The starting design is an 84-residue minibinder set against an FeS cluster biogenesis domain-containing protein from Eubacteriales.

Target sequence: MLKVDIAPEAARYIQSKGGEIIIFRGTLSGCCGGTLPSPDMELGHPRRPLDNYSVENRTGITLYIDNELSAYNGRAEVTLGKNLWWSSLSFKYYED

Starting design: HFFSKEEKEKIKKILIEQYKYLKYHLEMKRQGLRPLSEKTQIIMNSKDPKLKELRKHYTERIIIPKDDILDGMRRIREFYELLN

This is the structural model for those sequences.
Amino acid sequence: MLKVDIAPEAARYIQSKGGEIIIFRGTLSGCCGGTLPSPDMELGHPRRPLDNYSVENRTGITLYIDNELSAYNGRAEVTLGKNLWWSSLSFKYYED
Amino acid sequence: HFFSKEEKEKIKKILIEQYKYLKYHLEMKRQGLRPLSEKTQIIMNSKDPKLKELRKHYTERIIIPKDDILDGMRRIREFYELLN
């Protein structure tokens, strides 16, 4: 089962942006291999029907986790990076 | 003034790189593509067998909302103009 950890600063940032995040089955492409599926994240409300998702509630945040990710057993970490001009979210997925 | 000519040129080069980075994120969003971290880009483009195996178990993506990209690009451009 995929476990999603959101750092406190990232959580406050997500709250300021509407408090909804979607965790979905994304894809990776590289020069030396084809397409590789991977967990990915976006801010906002799902465009697909909600019965495709498992919903988790956190303080001020709604997580929509795509049921396509049920086979993933790794860990997702959401952190916030900042510089002088902008903030960015990092969504890191890894398996032991 | 507070910055020498040499310092202004170094700062301008950094600002150009930061502006291009945000423009890349904006272009990727327009195409519906998902920017990867620099570390993950190296992993995905490597021919090293250890890194080919690692990409199955590790990814990192960077998400910047469109409005923050546009605001950052504007603020960088404004600061760049102050250095002229």
């Amino acid at each position: 089962m995929l476990k999603v950890d959101i750092a406190p600063e990232a959580a406050r940032y997500i709250q300021s942006k509407g408090g909804e995040i979607i965790i979905f089955r994304g894809t990776l492409s590289g020069c030396c291999g084809g397409t590789l599926p991977s967990p990915d994240m976006e801010l906002g409300h799902p465009r697909r029907p909600l019965d495709n998702y498992s919903v988790e509630n956190r303080t001020g945040i709604t997580l929509y986790i795509d049921n396509e990710l049920s086979a993933y057993n790794g860990r997702a970490e959401v952190t916030l990076g900042k510089n002088l001009w902008w903030s960015s979210l990092s969504f890191k997925y890894y398996e032991d | 003034h507070f910055f020498s000519k040499e310092e202004k040129e170094k700062i301008k080069k950094i600002l150009i790189e930061q502006y291009k980075y945000l423009k890349y994120h904006l272009e990727m969003k327009r195409q519906g593509l998902r920017p990867l971290s620099e570390k993950t880009q190296i992993i995905m483009n490597s021919k090293d067998p250890k890194l080919k195996e690692l990409r199955k178990h590790y990814t990192e993506r960077i998400i910047i909302p469109k409005d923050d990209i546009l605001d950052g690009m504007r603020r960088i451009r404004e600061f760049y103009e102050l250095l002229n």

The binder's strand pairs its backbone with target Leu89, Phe91 and Tyr93, while its first and fourth helices gather around Trp85 and Trp86 in a target loop. All structures and outcomes here come from computation, and no experiment has checked them.

Problem: What happens when binder Arg75, in the fourth helix, changes to Lys?

Solution: The change is predicted to be harmless but brings no gain, so the starting design stays. Lys still rests against target Trp85 but loses Arg's hydrogen bonds to the target backbone at Leu84 and Trp85, suggesting that those bonds are dispensable.

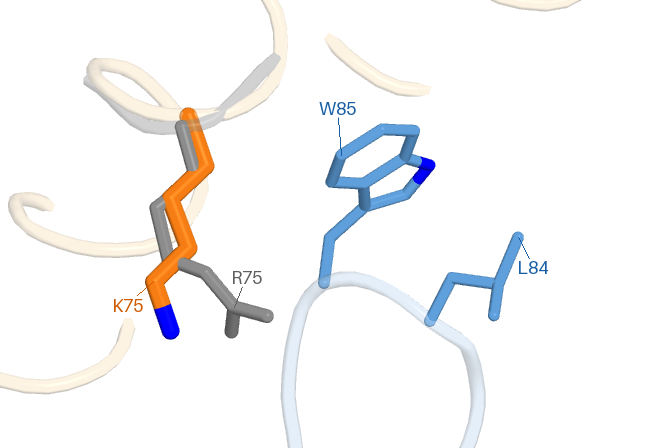
Arg75 (gray) to Lys (orange), with target Leu84 and Trp85 in blue. Throughout, dashed lines are the polar contacts of just the one model drawn; a bond that most other predictions lack is treated as absent in the text.

Problem: How does a design with Arg55 to Tyr and Ile76 to Met fare?

Solution: It is about level by the score and is not kept. In the third helix, Tyr55 gives up Arg's contact with target Leu36. Met76, hydrophobic like Ile, still meets both target tryptophans. New packing along the binder's strand may offset the loss.

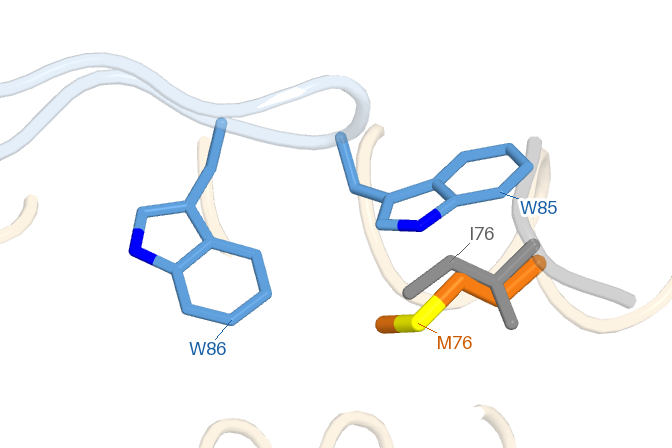
Ile76 to Met, beside target Trp85 and Trp86.

Problem: What about shortening two side chains, Gln18 to Asn and Thr59 to Ser?

Solution: The pair is expected to enhance affinity and gives the best design so far. Asn18, in the first helix, loses a hydrogen bond to target Trp85 but still touches target Trp86. On the strand, Ser59 keeps Thr's contacts with target Leu28 and Tyr93 and adds a hydrogen bond to target Ser38, perhaps because its hydroxyl turns more freely without a neighboring methyl group.

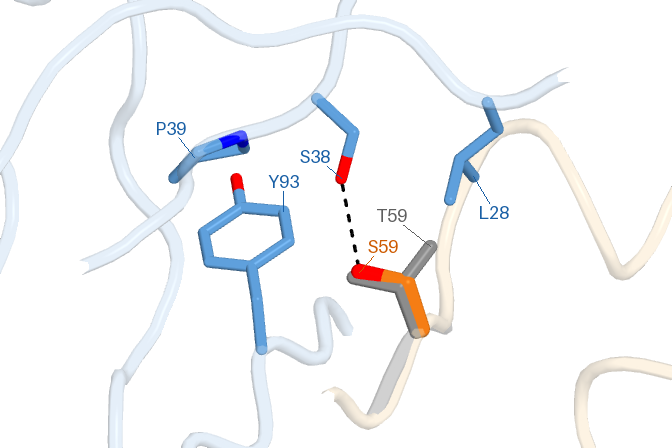
Thr59 to Ser, among target Leu28, Ser38, Pro39 and Tyr93.

Problem: What follows from changing Leu22 to Trp in the first helix?

Solution: This design is far inferior by the score and is dropped. Trp22 meets target Trp86 as Leu did, but binder Leu15, Tyr21 and Ile64 all lose their tryptophan contacts. The large ring probably crowds these neighbors away.

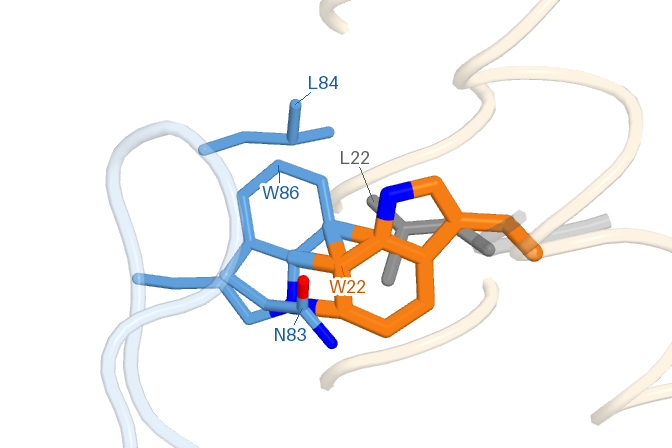
Leu22 to Trp, near target Asn83, Leu84 and Trp86.

Problem: How does the strand respond to Glu60 to Tyr?

Solution: The change is expected to hurt, so Glu stays. Tyr lies against target Ser90 and Lys92 but lacks Glu's hydrogen bond to that serine, and binder Ser59 loses its bond to target Ser38. Packing seems a poor substitute for this polar pairing.

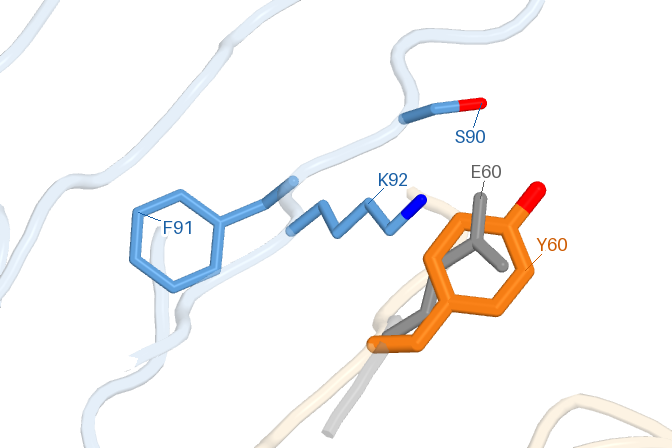
Glu60 to Tyr, with target Ser90, Phe91 and Lys92.

Problem: And Glu60 to Gln?

Solution: Predicted affinity is about unchanged, and Glu is retained. Gln has the same reach and keeps both the hydrogen bond to target Ser90 and the contact with target Lys92, so the negative charge appears unnecessary.

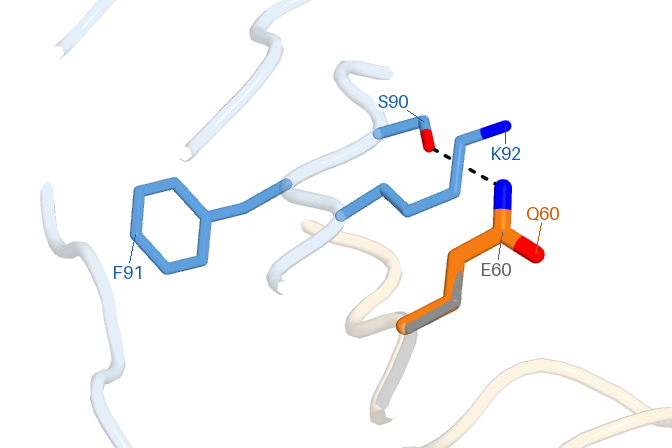
Glu60 to Gln, beside target Ser90 and Lys92.

Problem: What comes of combining Leu22 to Phe with Arg61 to Met?

Solution: The combination is expected to reduce affinity sharply and is discarded. Met61 loses Arg's salt bridge to target Asp40 and hydrogen bond to the backbone of target Thr27. Phe22 still touches target Trp86, but binder Arg75 leaves that loop. A ring at position 22 may again be disruptive, though the two effects cannot be separated.

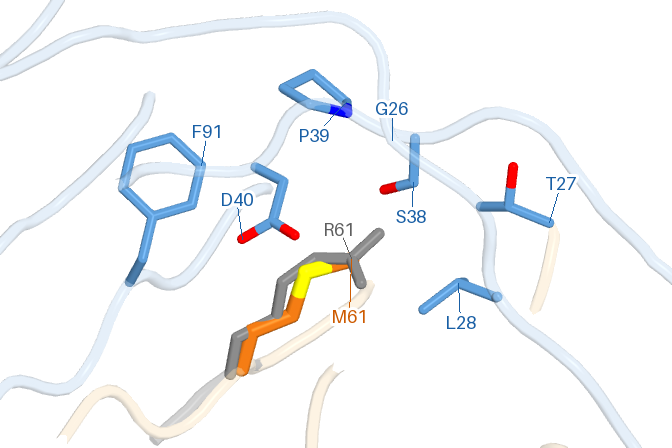
Arg61 to Met, among target Thr27, Leu28, Asp40 and Phe91.

Problem: What if Asn18 goes back to Gln?

Solution: The reversal is predicted to be neutral, and Asn stays. Gln regains its hydrogen bond to target Trp85 without evident benefit. This design differs from the start only by Ser59, which points to that serine as the source of the earlier gain.

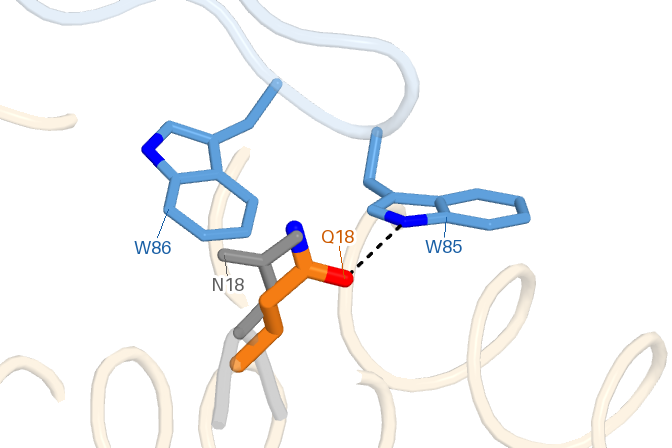
Asn18 to Gln, next to target Trp85 and Trp86.

Problem: How do Arg34 to Leu and Phe79 to Tyr work together?

Solution: Together they are predicted to be harmful, and neither is kept. From a binder loop, Arg34 forms salt bridges with target Asp40 and Glu42 and bonds to the backbone of target Met41; Leu only grazes this acidic patch. Tyr79 preserves Phe's contact with target Trp85, making the lost arginine the likelier cause.

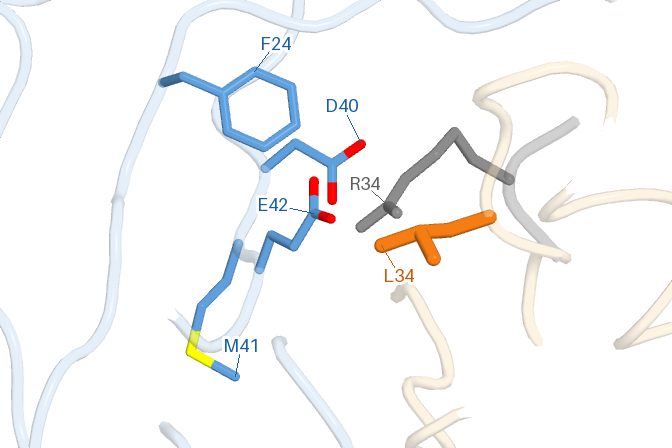
Arg34 to Leu, facing target Asp40, Met41 and Glu42.

Problem: What is the effect of Ile62 to Leu with Pro65 to Trp?

Solution: This design is expected to hurt binding badly and is set aside. Leu62 still contacts target Ser90, while loop position 65 moves from target Tyr13 to target Lys17 and Leu43. Losing proline's rigidity or isoleucine's preference for strands could each contribute.

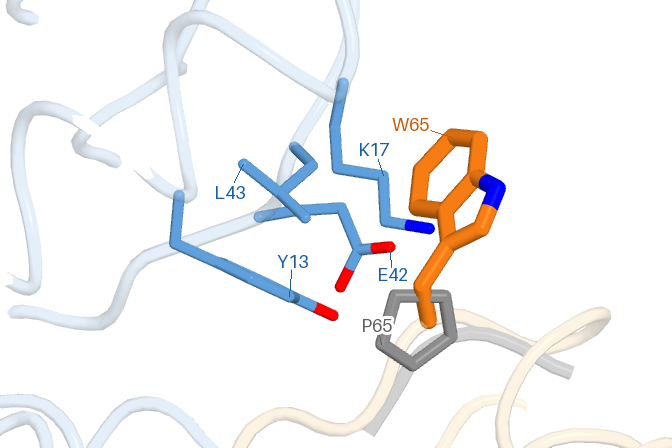
Pro65 to Trp, with target Tyr13, Lys17 and Leu43.

Problem: Where does Glu60 to Met leave the design?

Solution: It is inferior by the score, so Glu remains. Met reaches target Lys92 but makes no hydrogen bond to target Ser90, further evidence that this bond matters.

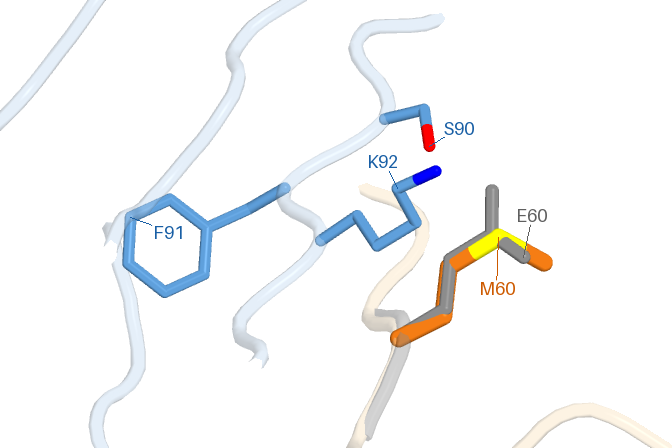
Glu60 to Met, near target Ser90 and Lys92.

Problem: What if Glu60 to Tyr is paired with Pro65 to Trp?

Solution: Affinity is expected to fall, and the pair is dropped. Trp65 again trades target Tyr13 for target Lys17 and Leu43, and the hydrogen bonds to target Ser90 and Ser38 disappear. Tyr60 is unfavorable alone, so the tryptophan's share is unclear.

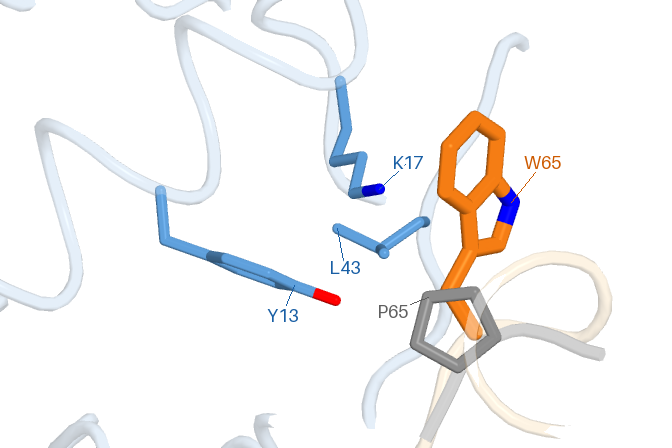
Pro65 to Trp, beside target Tyr13, Lys17 and Leu43.

Problem: What does Arg61 to Phe do on the strand?

Solution: It is predicted to be helpful, and this becomes the best design so far. Phe gives up Arg's polar links to target Asp40 and Thr27, yet still lies against target Leu28 and Asp40 and pairs its backbone with target Phe91. Binder Glu60 and Ile63 gain packing with target Ser90 and Met41, respectively. A flat, hydrophobic ring may cover this surface better than a flexible, charged chain.

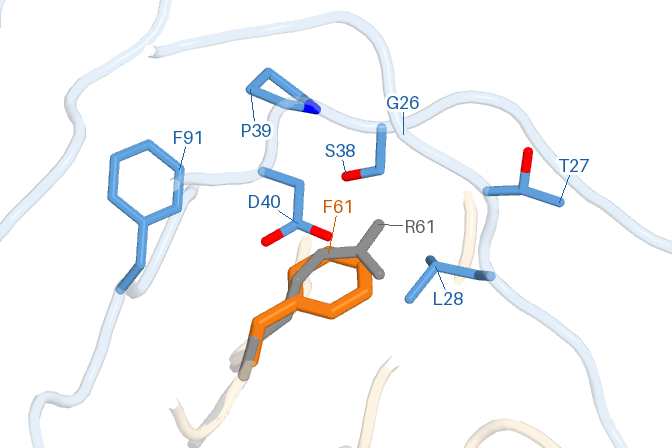
Arg61 to Phe, among target Thr27, Leu28, Asp40 and Phe91.

Problem: How does Lys56 to Asn, in the third helix, compare?

Solution: It roughly ties by the score and is not adopted. Either side chain only brushes target Leu36 and Glu95, so little seems to be at stake.

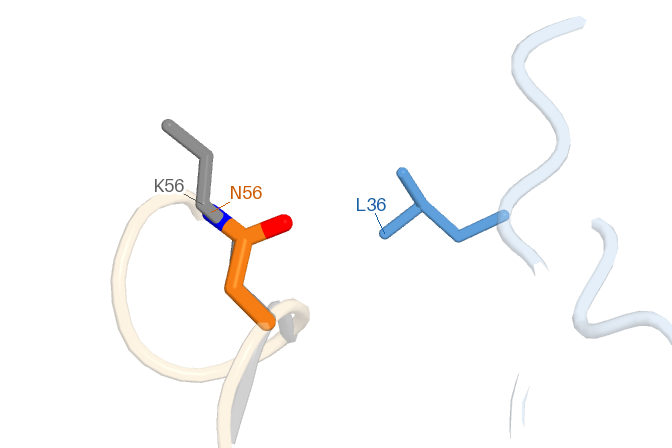
Lys56 to Asn, near target Leu36.

Problem: What happens with Arg75 to Val?

Solution: This change is expected to reduce affinity, so Arg stays. Val touches target Trp85 but cannot make Arg's hydrogen bonds to the target backbone. Lys loses those without penalty, so the cost more likely comes from lost charge or length, or from valine's poor fit in helices.

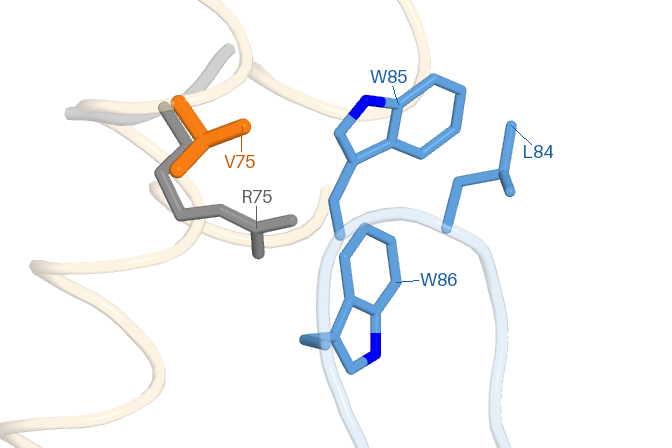
Arg75 to Val, with target Leu84, Trp85 and Trp86.

Problem: And Arg75 to Leu?

Solution: Leu is also predicted to be harmful and is not kept. It too retains only the packing against target Trp85. Because Leu suits helices well, the position appears to want a long, positively charged side chain.

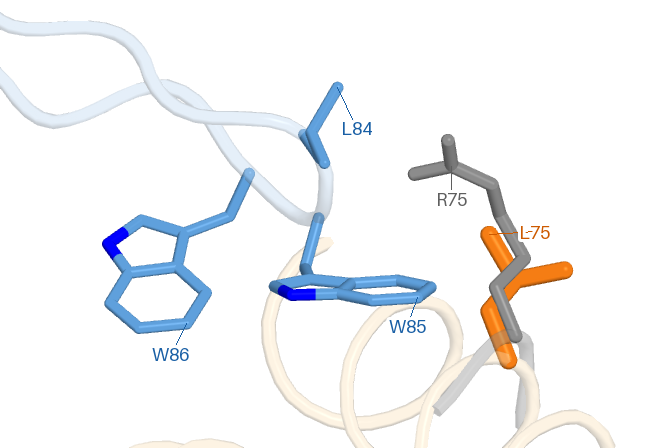
Arg75 to Leu, beside target Leu84, Trp85 and Trp86.

Problem: What results from Leu15 to Arg together with Met44 to Gln?

Solution: The design is far inferior by the score and is rejected. In the best design so far, Leu15 rests on target Trp85, and Met44, in the second helix, covers target Leu28, Ser29 and Gly30. Polar replacements may spoil either patch, but the variant cannot be placed reliably on the target, so its contacts are unknown.

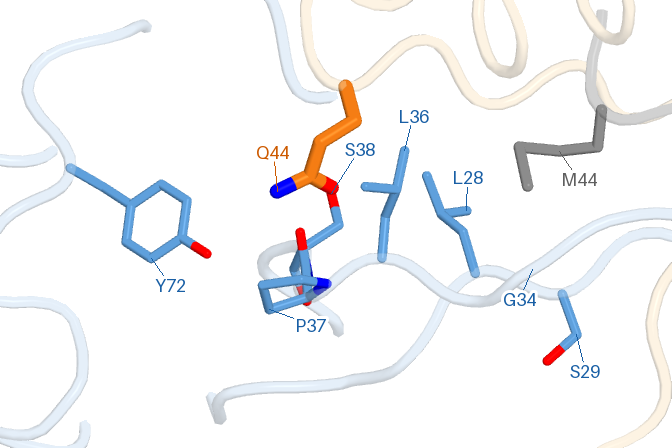
Met44 to Gln, overlaid on the earlier design's pose, near target Leu28, Ser29 and Leu36.

Problem: What about Arg55 to Val?

Solution: A large loss of affinity is predicted, and Arg is retained. Arg55 touches target Leu36, whereas the Val design has no dependable modelled position. The Tyr55 design loses that contact and stays level, so contacts do not explain this result; branched Val may unsettle the third helix.

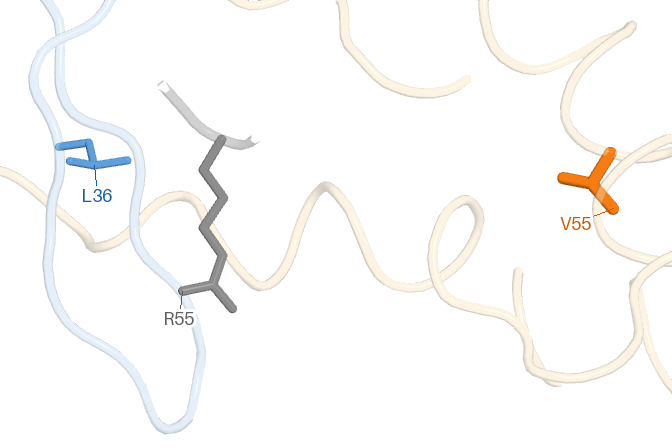
Arg55 to Val, overlaid on the earlier design's pose, beside target Leu36.

Problem: What does Glu60 to Asp do?

Solution: It is predicted to be very harmful and is dropped. Asp keeps the charge but, one carbon shorter, loses both the hydrogen bond and the packing with target Ser90. Binder Tyr58 also lets go of target Lys92. Reach seems to count for more than charge, and Asp's low preference for strands may add to the cost.

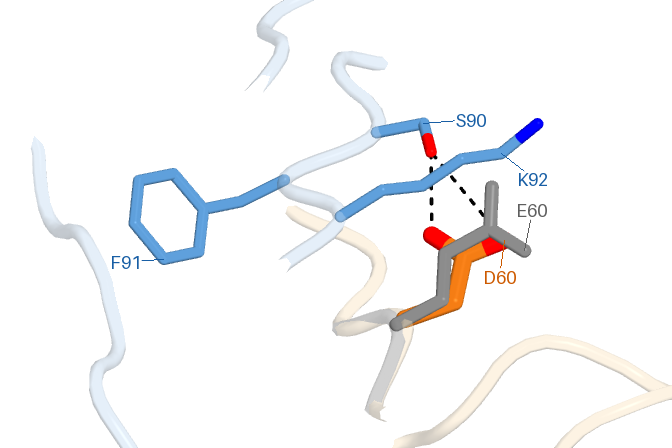
Glu60 to Asp, with target Ser90, Phe91 and Lys92.

The best design overall carries Gln18 to Asn, Thr59 to Ser and Arg61 to Phe. It is far superior to the start by the score, and its interface is modelled with confidence.

Final design: HFFSKEEKEKIKKILIENYKYLKYHLEMKRQGLRPLSEKTQIIMNSKDPKLKELRKHYSEFIIIPKDDILDGMRRIREFYELLN

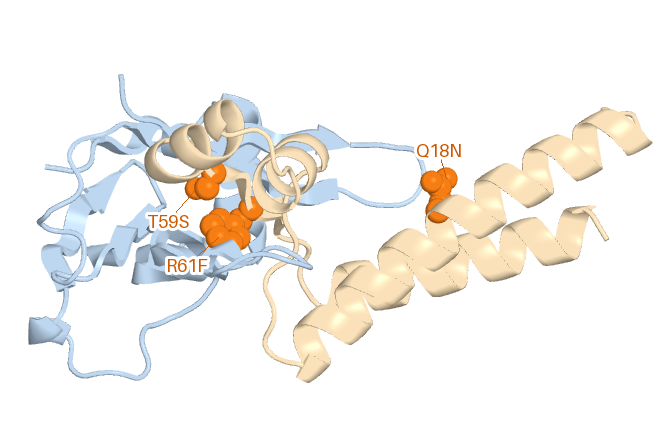
The final complex, with the target pale blue, the binder pale orange and the side chains that differ from the start as orange spheres.

The predictions favor a binder strand paired with the target's, bearing a small hydroxyl at 59 for target Ser38, Glu or Gln at 60 for target Ser90, and Phe at 61 over target Leu28 and Asp40. Around target Trp85 and Trp86, they favor Leu at binder position 22 and a long, positive side chain at 75. Less certainly, since the evidence comes from paired changes, they favor keeping binder Leu15 and Met44 hydrophobic, Arg34 at the acidic patch, and Ile62 and Pro65 in place. They argue against bulky rings at 22, Val at 55, Val or Leu at 75, and side chains at 60 that lose the hydrogen bond.